The target is a CheW-like domain-containing protein from Polyangiaceae, and the sequence used may be a single domain of it: MRALVVRVRSWVCALPLAAVAETMRALDVRSLPGAPPFVRGLAVIRGAHVPVIDLAALLGVADGQRGARLVSVRVGERPLALEVDEVLGIKSLDPATLERTPPLVSQALPACVDSLGTLDGQSLALLETALLVPEAVWYFLRGAA

The starting design is a 72-residue minibinder: SLDGLTEKEKREVIKIAEDLLGEIVKEAKKGGDNKQEMRDIAFFLASNLRKTGRGAIAYALMKAYEAYVAAQ

Predicted structure:
Amino acid sequence: MRALVVRVRSWVCALPLAAVAETMRALDVRSLPGAPPFVRGLAVIRGAHVPVIDLAALLGVADGQRGARLVSVRVGERPLALEVDEVLGIKSLDPATLERTPPLVSQALPACVDSLGTLDGQSLALLETALLVPEAVWYFLRGAA
Amino acid sequence: SLDGLTEKEKREVIKIAEDLLGEIVKEAKKGGDNKQEMRDIAFFLASNLRKTGRGAIAYALMKAYEAYVAAQ
Repeated sequence: MRALVVRVRSWVCALPLAAVAETMRALDVRSLPGAPPFVRGLAVIRGAHVPVIDLAALLGVADGQRGARLVSVRVGERPLALEVDEVLGIKSLDPATLERTPPLVSQALPACVDSLGTLDGQSLALLETALLVPEAVWYFLRGAA
Repeated sequence: SLDGLTEKEKREVIKIAEDLLGEIVKEAKKGGDNKQEMRDIAFFLASNLRKTGRGAIAYALMKAYEAYVAAQ
């Protein structure tokens, strides 16, 4: 499958290319009191308010630094922007390689992580974009926009 | 910490943690014995285990990981 590959701290994350709309530099965000810690706030992208997600915080690898780039994705009709450290490019990933995540490891993974692998000697996490933001959080974000 | 667990519960938690470390080591060896990959996976899983109420397993995993690294 084709994926957009990004860096988040020491991890490489793969996003299904079909879900990706565009990439850009990090934007100013309006903070949202009461939002979960992994929600940075709202940014304006193409004239719409788009939730910005601290992907490092969501994955539990935050270290106090900010990501320099945003990746705009769509979850159904809902736009979402992911804060990442670096956009590495588009790669074709072999699904058979990614299907080798052991069941015991899979049980310990976050729901938004479909599988683990390696890419060019680095740890790789394949992300399921539909599971990045829980529906309760989407409901909160809709009311804030 | 394993404080507050029965001896049976401690054995179960340690067993799960050691099995999980074994899988992590196997994965790291596929990448040519990549110590950074092993560290990344161990920390990532421990973080998620803590967030999902499985903190005893996370603690045991990190202790097993530290012992494995020290023995290398």

The site is largely hydrophobic. The target offers L104, V105 and A108 from a helical stretch, L109 and P110 from the loop that follows, and W11 and L116 from its strands. Target S123 and several backbone groups provide partners for hydrogen bonds. The binder meets this surface with helix 1, which lies by target P102, L104 and V105, and with helix 2 and nearby loop residues.

All structures and outcomes here are computed, so "stronger" and "weaker" describe predictions about the interface, not measured affinities. Each design makes one replacement in the parent, meaning the best binder so far.

## Design 1: I41T

Binder I41, in helix 2, rests against target L116. With threonine in its place, the modelled interaction gets weaker, and the starting design remains the parent. The variant cannot be placed reliably on the target, so its contacts are unknown. Threonine keeps the branched shape of isoleucine but is smaller and more polar, which probably suits a leucine neighbour less well.

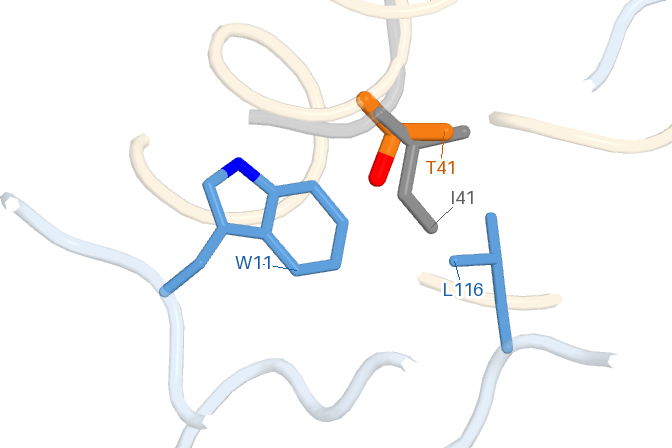
I41T near target W11 and L116, with the old side chain in gray, the new one in orange and target residues in blue. In every panel, a dashed line is a polar contact in that particular model; the text goes by what most predictions agree on, which may be fewer bonds.

## Design 2: R54N

From a binder loop, R54 makes a hydrogen bond to the backbone of target Q107. Asparagine here makes the modelled interaction much weaker and is not kept. No dependable binding position emerges. Asparagine can also donate hydrogen bonds, but it is uncharged and much shorter, so it may fail to span the gap.

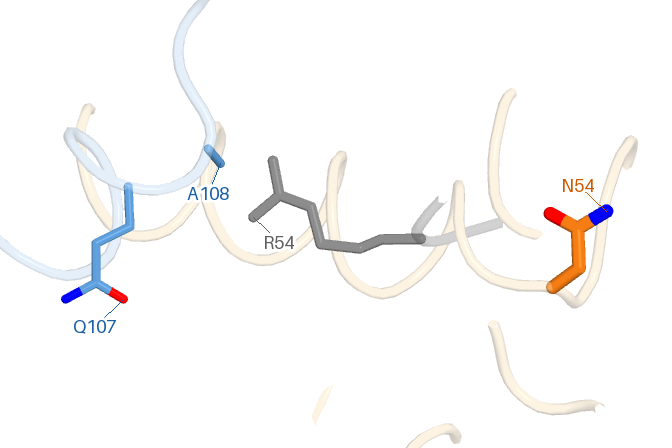
R54N laid onto the parent's pose, beside target Q107 and A108.

## Design 3: D40S

Binder D40, in helix 2, lies against target W11 and hydrogen bonds to target S123. When it becomes serine, the modelled interaction weakens sharply, so aspartate stays. The variant's placement is uncertain. A plausible explanation is that a short hydroxyl side chain cannot reproduce the reach and hydrogen-bonding geometry of a carboxylate.

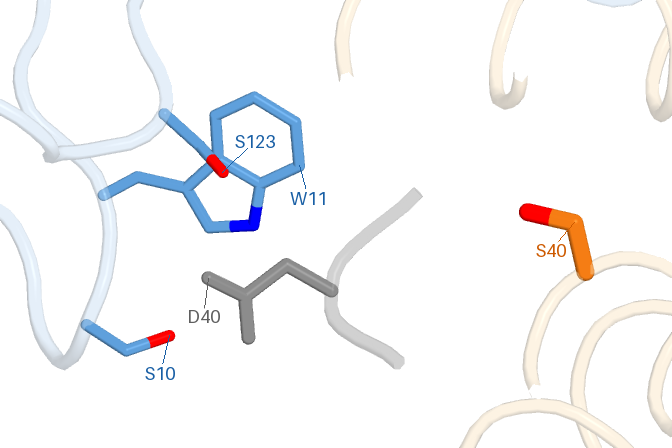
D40S superimposed on the parent's pose, with target S10, W11 and S123.

## Design 4: N48H

In helix 2, binder N48 hydrogen bonds to the backbone of target A108 and L109 and touches P110. Histidine gives a far weaker modelled interaction, and the parent stands. The new contacts cannot be read with confidence. Backbone partners have little freedom to adjust, and a ring probably cannot present its polar atoms where the compact amide does.

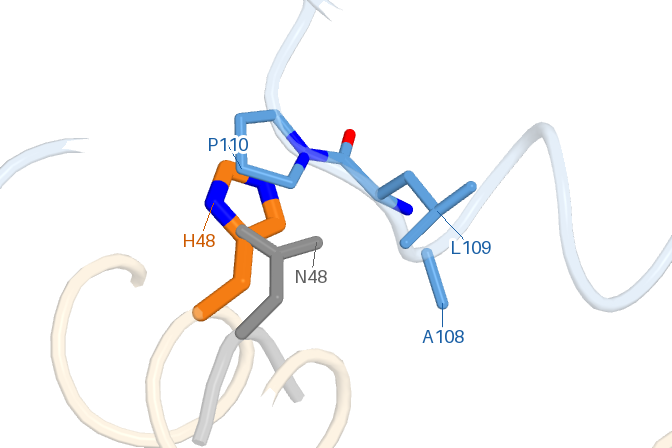
N48H beside target A108, L109 and P110.

## Design 5: L45A

Binder L45, also in helix 2, sits against target V105, A108 and L109. Trimming it to alanine makes the modelled interaction much stronger, and this design becomes the parent.

A45 only grazes target A108 and L109, but contacts change elsewhere. Binder L20 now reaches target A108, while binder E23 rests against target L104 and hydrogen bonds to its backbone. Hydrogen bonds from binder N34 to the target G121 backbone and from binder N48 to the target L109 backbone are lost. The leucine may have been a spacer, whose removal lets helix 1 settle closer. A residue can touch the target extensively and still be too large for the overall fit.

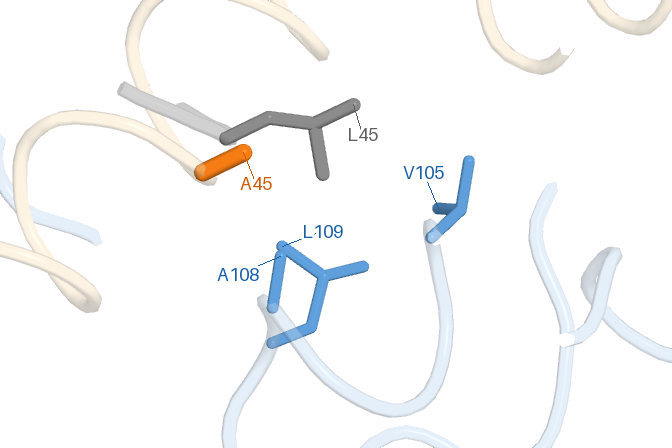
L45A facing target V105, A108 and L109.

## Design 6: F44I

The ring of binder F44, in helix 2, nestles among target W11, L59, L109, P110 and V113. With isoleucine, the modelled interaction gets much weaker, and the replacement is dropped.

I44 keeps most of those neighbours, losing target V113 and gaining V61. Binder N48 regains its bond to the target L109 backbone, while binder E37 loses touch with target T118. Although the neighbours look similar, a smaller, branched side chain probably fills this hydrophobic patch less fully than a broad aromatic ring.

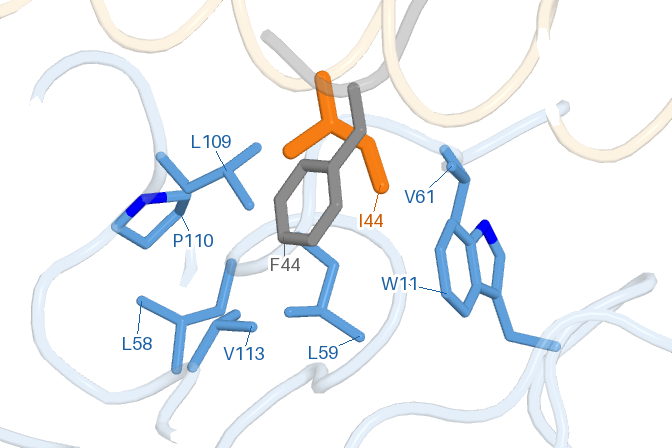
F44I among target W11, L59, V61, L109, P110 and V113.

## Design 7: I41P

Proline replaces binder I41, the partner of target L116. The modelled interaction is far weaker than the parent's, so isoleucine is retained. There is no trustworthy pose to inspect. Proline lacks the backbone NH used in helical hydrogen bonding, so it may distort helix 2 as well as giving up hydrophobic reach.

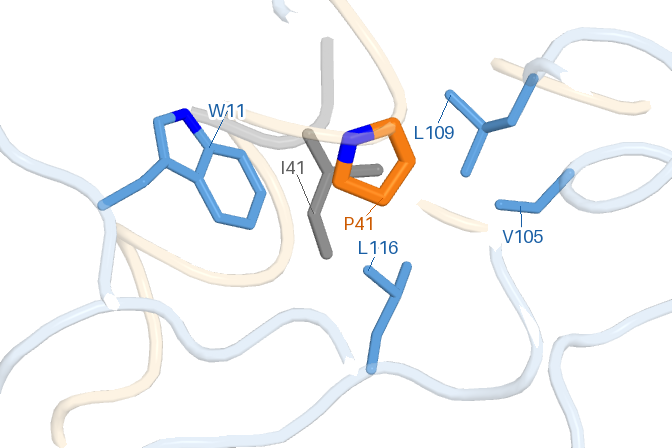
I41P laid onto the parent's pose, near target W11, V105, L109 and L116.

## Design 8: I41W

Here the same isoleucine, next to target L116, becomes tryptophan. This greatly weakens the modelled interaction and leaves the parent unchanged. The binding geometry is unresolved, but the large ring may crowd the interface. Together with threonine and proline, it suggests that position 41 needs a medium-sized hydrophobic residue that is comfortable in a helix.

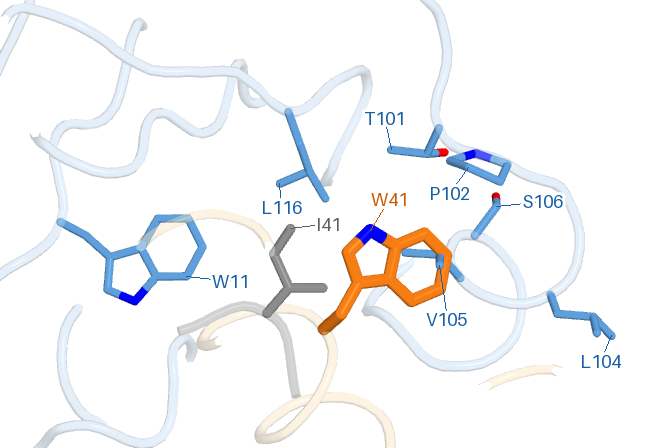
I41W overlaid on the parent's pose, with target residues including W11, P102, V105 and L116.

## Design 9: I24E

Binder I24, in helix 1, makes only glancing contact with target V105. Glutamate leaves the modelled interaction much weaker and is discarded. The prediction does not settle on a placement. A charge may be costly so near a nonpolar surface, or the isoleucine may help hold the binder's own helices together.

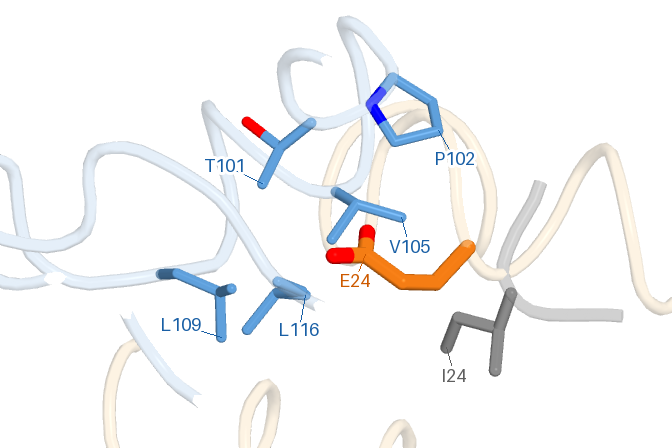
I24E laid onto the parent's pose, near target P102, V105, L109 and L116.

## Design 10: N48F

In the current parent, N48 hydrogen bonds to the target A108 backbone and lies against target A108, L109 and P110. The modelled interaction becomes far weaker with phenylalanine, so N48 stays. No reliable contacts can be assigned. Phenylalanine's side chain cannot make that hydrogen bond and, like histidine, may be too bulky here.

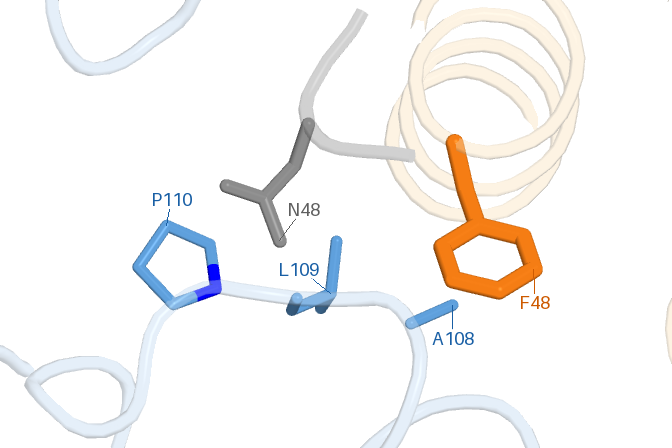
N48F superimposed on the parent's pose, beside target A108, L109 and P110.

## Design 11: E37L

Binder E37, early in helix 2, leans on target T118. Leucine strengthens the modelled interaction, and the parent now carries L45A+E37L. L37 keeps the contact with target T118 and extends to G117 and S123. This stretch of strand seems to reward close nonpolar packing, and leucine can supply it without the cost of stripping water from a charge.

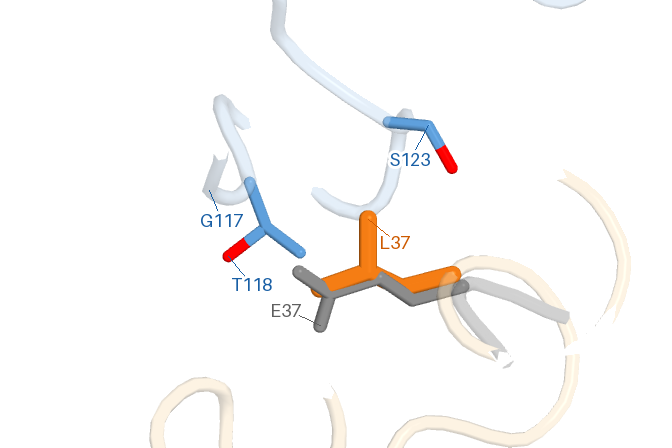
E37L against target G117, T118 and S123.

## Design 12: S47M

Binder S47, in helix 2, just brushes target G60. Changing it to methionine weakens the modelled interaction greatly, and serine is kept. The binder shifts on the target, and M47 finds no consistent partner. The longer side chain may not fit in the parent's arrangement.

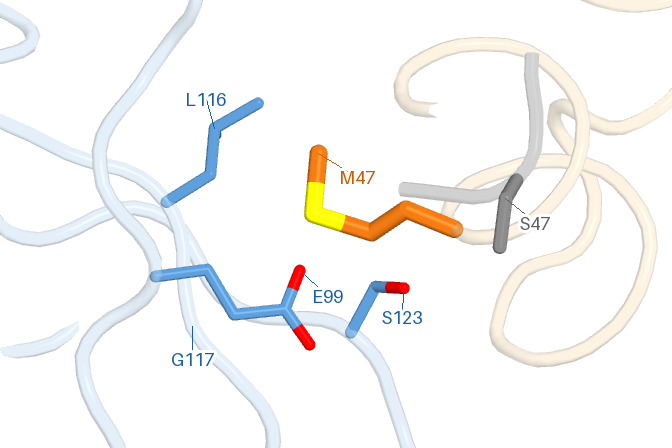
S47M with the parent laid onto the new pose, showing target E99, L116, G117 and S123.

## Design 13: D40T

Threonine takes the place of binder D40, which contacts target W11 and S123 and hydrogen bonds to the latter. The result is a much weaker modelled interaction, and the parent stands. T40 still touches target W11 but loses S123, hydrogen bond included. As with serine, a short hydroxyl side chain appears to be a poor substitute for the carboxylate.

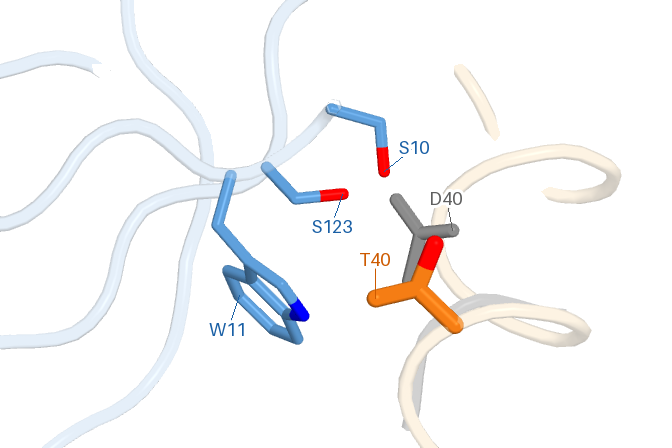
D40T near target S10, W11 and S123.

## Design 14: Q36E

Binder Q36, in helix 2, has only marginal contact with target S123. With glutamate, the modelled interaction gets far weaker, so glutamine remains. The variant has no well-defined placement, and the old contact does not explain so large an effect. Since the shapes are similar, the added negative charge, a helical turn from binder D40, is a possible cause.

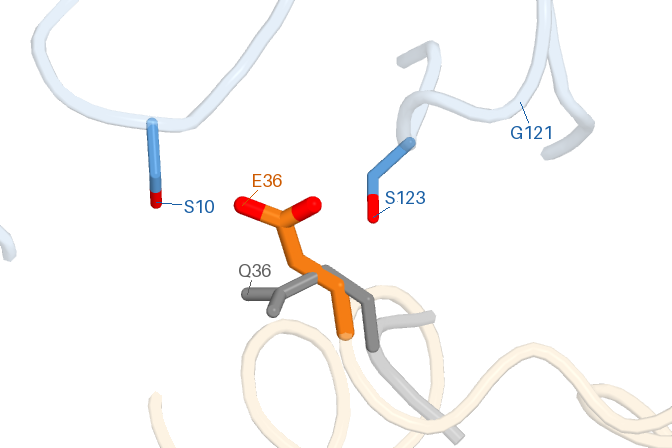
Q36E with target S10, G121 and S123.

## Design 15: N48I

Binder N48, bonded to the target A108 backbone and touching L109 and P110, now becomes isoleucine. The modelled interaction weakens steeply, and the replacement is set aside. The pose is uncertain. Isoleucine has no ring, so the likeliest thread linking it to histidine and phenylalanine is loss of the precisely placed amide.

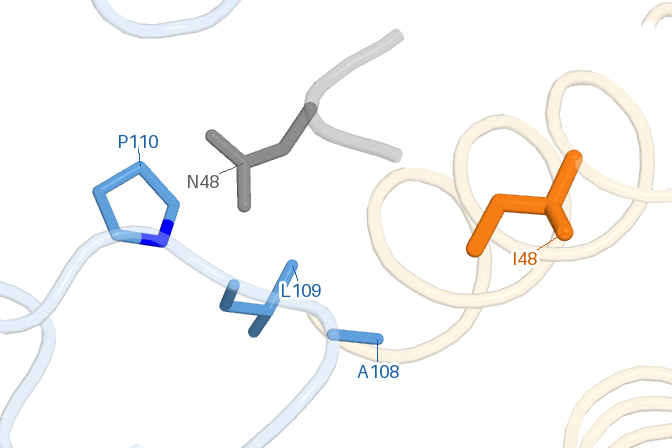
N48I overlaid on the parent's pose, next to target A108, L109 and P110.

## Design 16: S47H

Histidine replaces binder S47, which lightly touches target G60. The modelled interaction comes out much weaker, leaving the parent as it is. H47 does lie against target G60, but the binder moves. Methionine also shifts the pose, which suggests that there is room here only for a small residue.

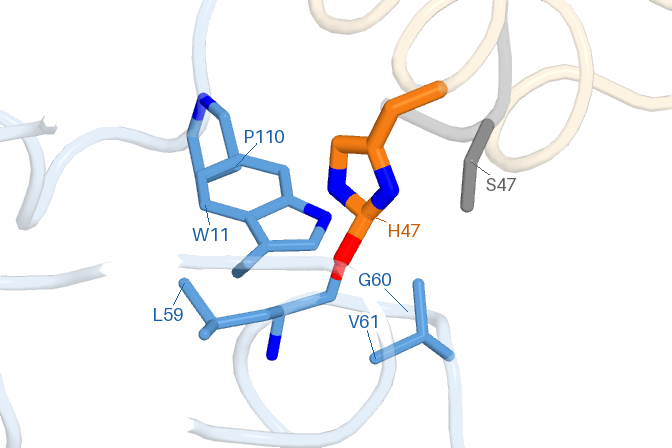
S47H near target W11, L59, G60, V61 and P110.

## Design 17: E27I

Binder E27, in helix 1, skims target P102 and L116. With isoleucine, the modelled interaction gets stronger, and the replacement joins the parent. I27 fits against target E99, P102, V105 and L116, and binder K30 gains contact with target E99. Isoleucine probably matches this mostly hydrophobic patch better, and removing a negative charge may also relieve repulsion from target E99.

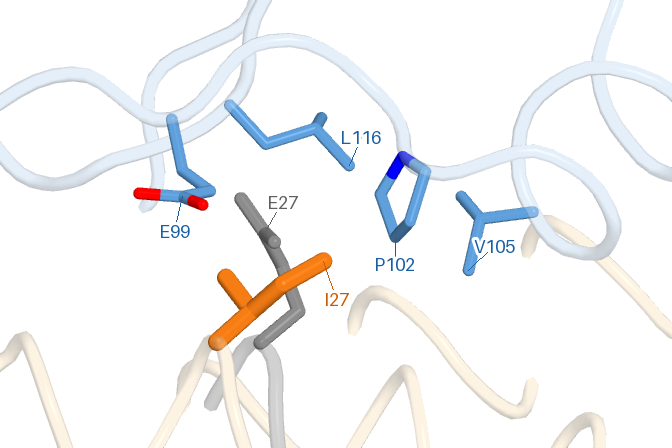
E27I among target E99, P102, V105 and L116.

## Design 18: I16F

Binder I16, in helix 1, is in faint contact with target L104. Phenylalanine makes the modelled interaction far weaker and is not carried forward. Without a reliable pose, the contacts offer no explanation. The ring might crowd the target or disturb the binder's own packing.

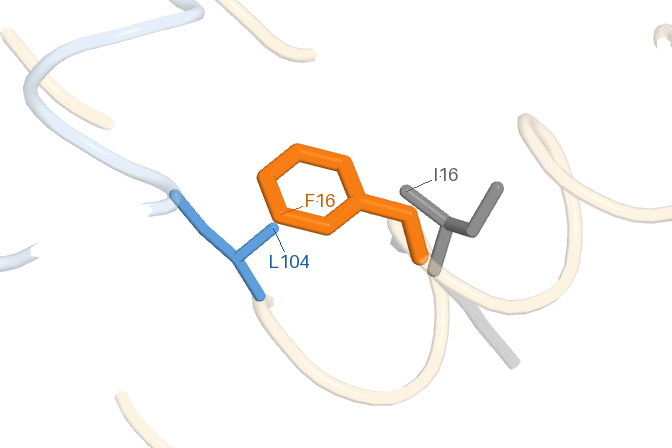
I16F laid onto the parent's pose, beside target L104.

## What the predictions favor

The best design carries E27I+E37L+L45A: SLDGLTEKEKREVIKIAEDLLGEIVKIAKKGGDNKQLMRDIAFFAASNLRKTGRGAIAYALMKAYEAYVAAQ

Its modelled interaction is much stronger than that of the starting design, and its interface is predicted with confidence.

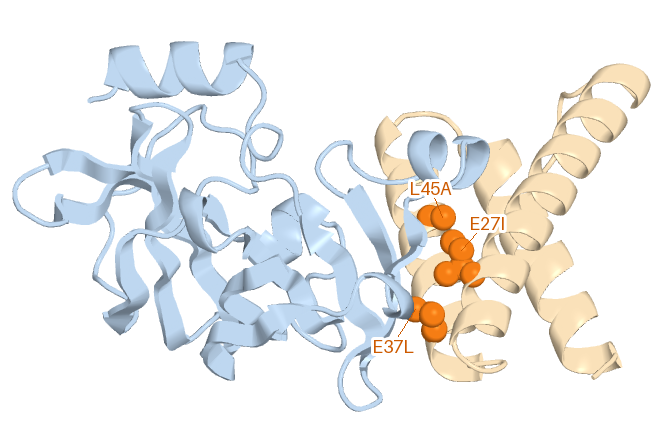
The whole final complex, with the target in pale blue, the binder in pale orange and the side chains that differ from the start as orange spheres.

The predictions favor a hydrophobic face with carefully matched side-chain sizes. On binder helix 2, that means aromatic F44 in the patch around target W11 and L109, medium-sized I41 against target L116, L37 along target G117 and T118, and a small alanine at position 45. On helix 1, binder L20 and I27 cover the surface around target V105.

Polar contacts frame this face. The predictions prefer binder D40 for its reach to target S123, N48 for the target A108 backbone and R54 for the target Q107 backbone. In the final model, binder S47 also bonds to the backbone of target G60. Binder E23 and K51 make further bonds to the target backbone, and binder K30 forms a salt bridge with target E99, although no replacement tests these last three positions.

The predictions disfavor added bulk at binder positions 16, 41 and 47, negative charge at 24 and 36, threonine or proline at 41, and loss of the ring at 44. They favor keeping the hydrogen-bonding side chains at 40, 48 and 54, leaving room at 45, and using aliphatic residues in place of glutamate at 27 and 37.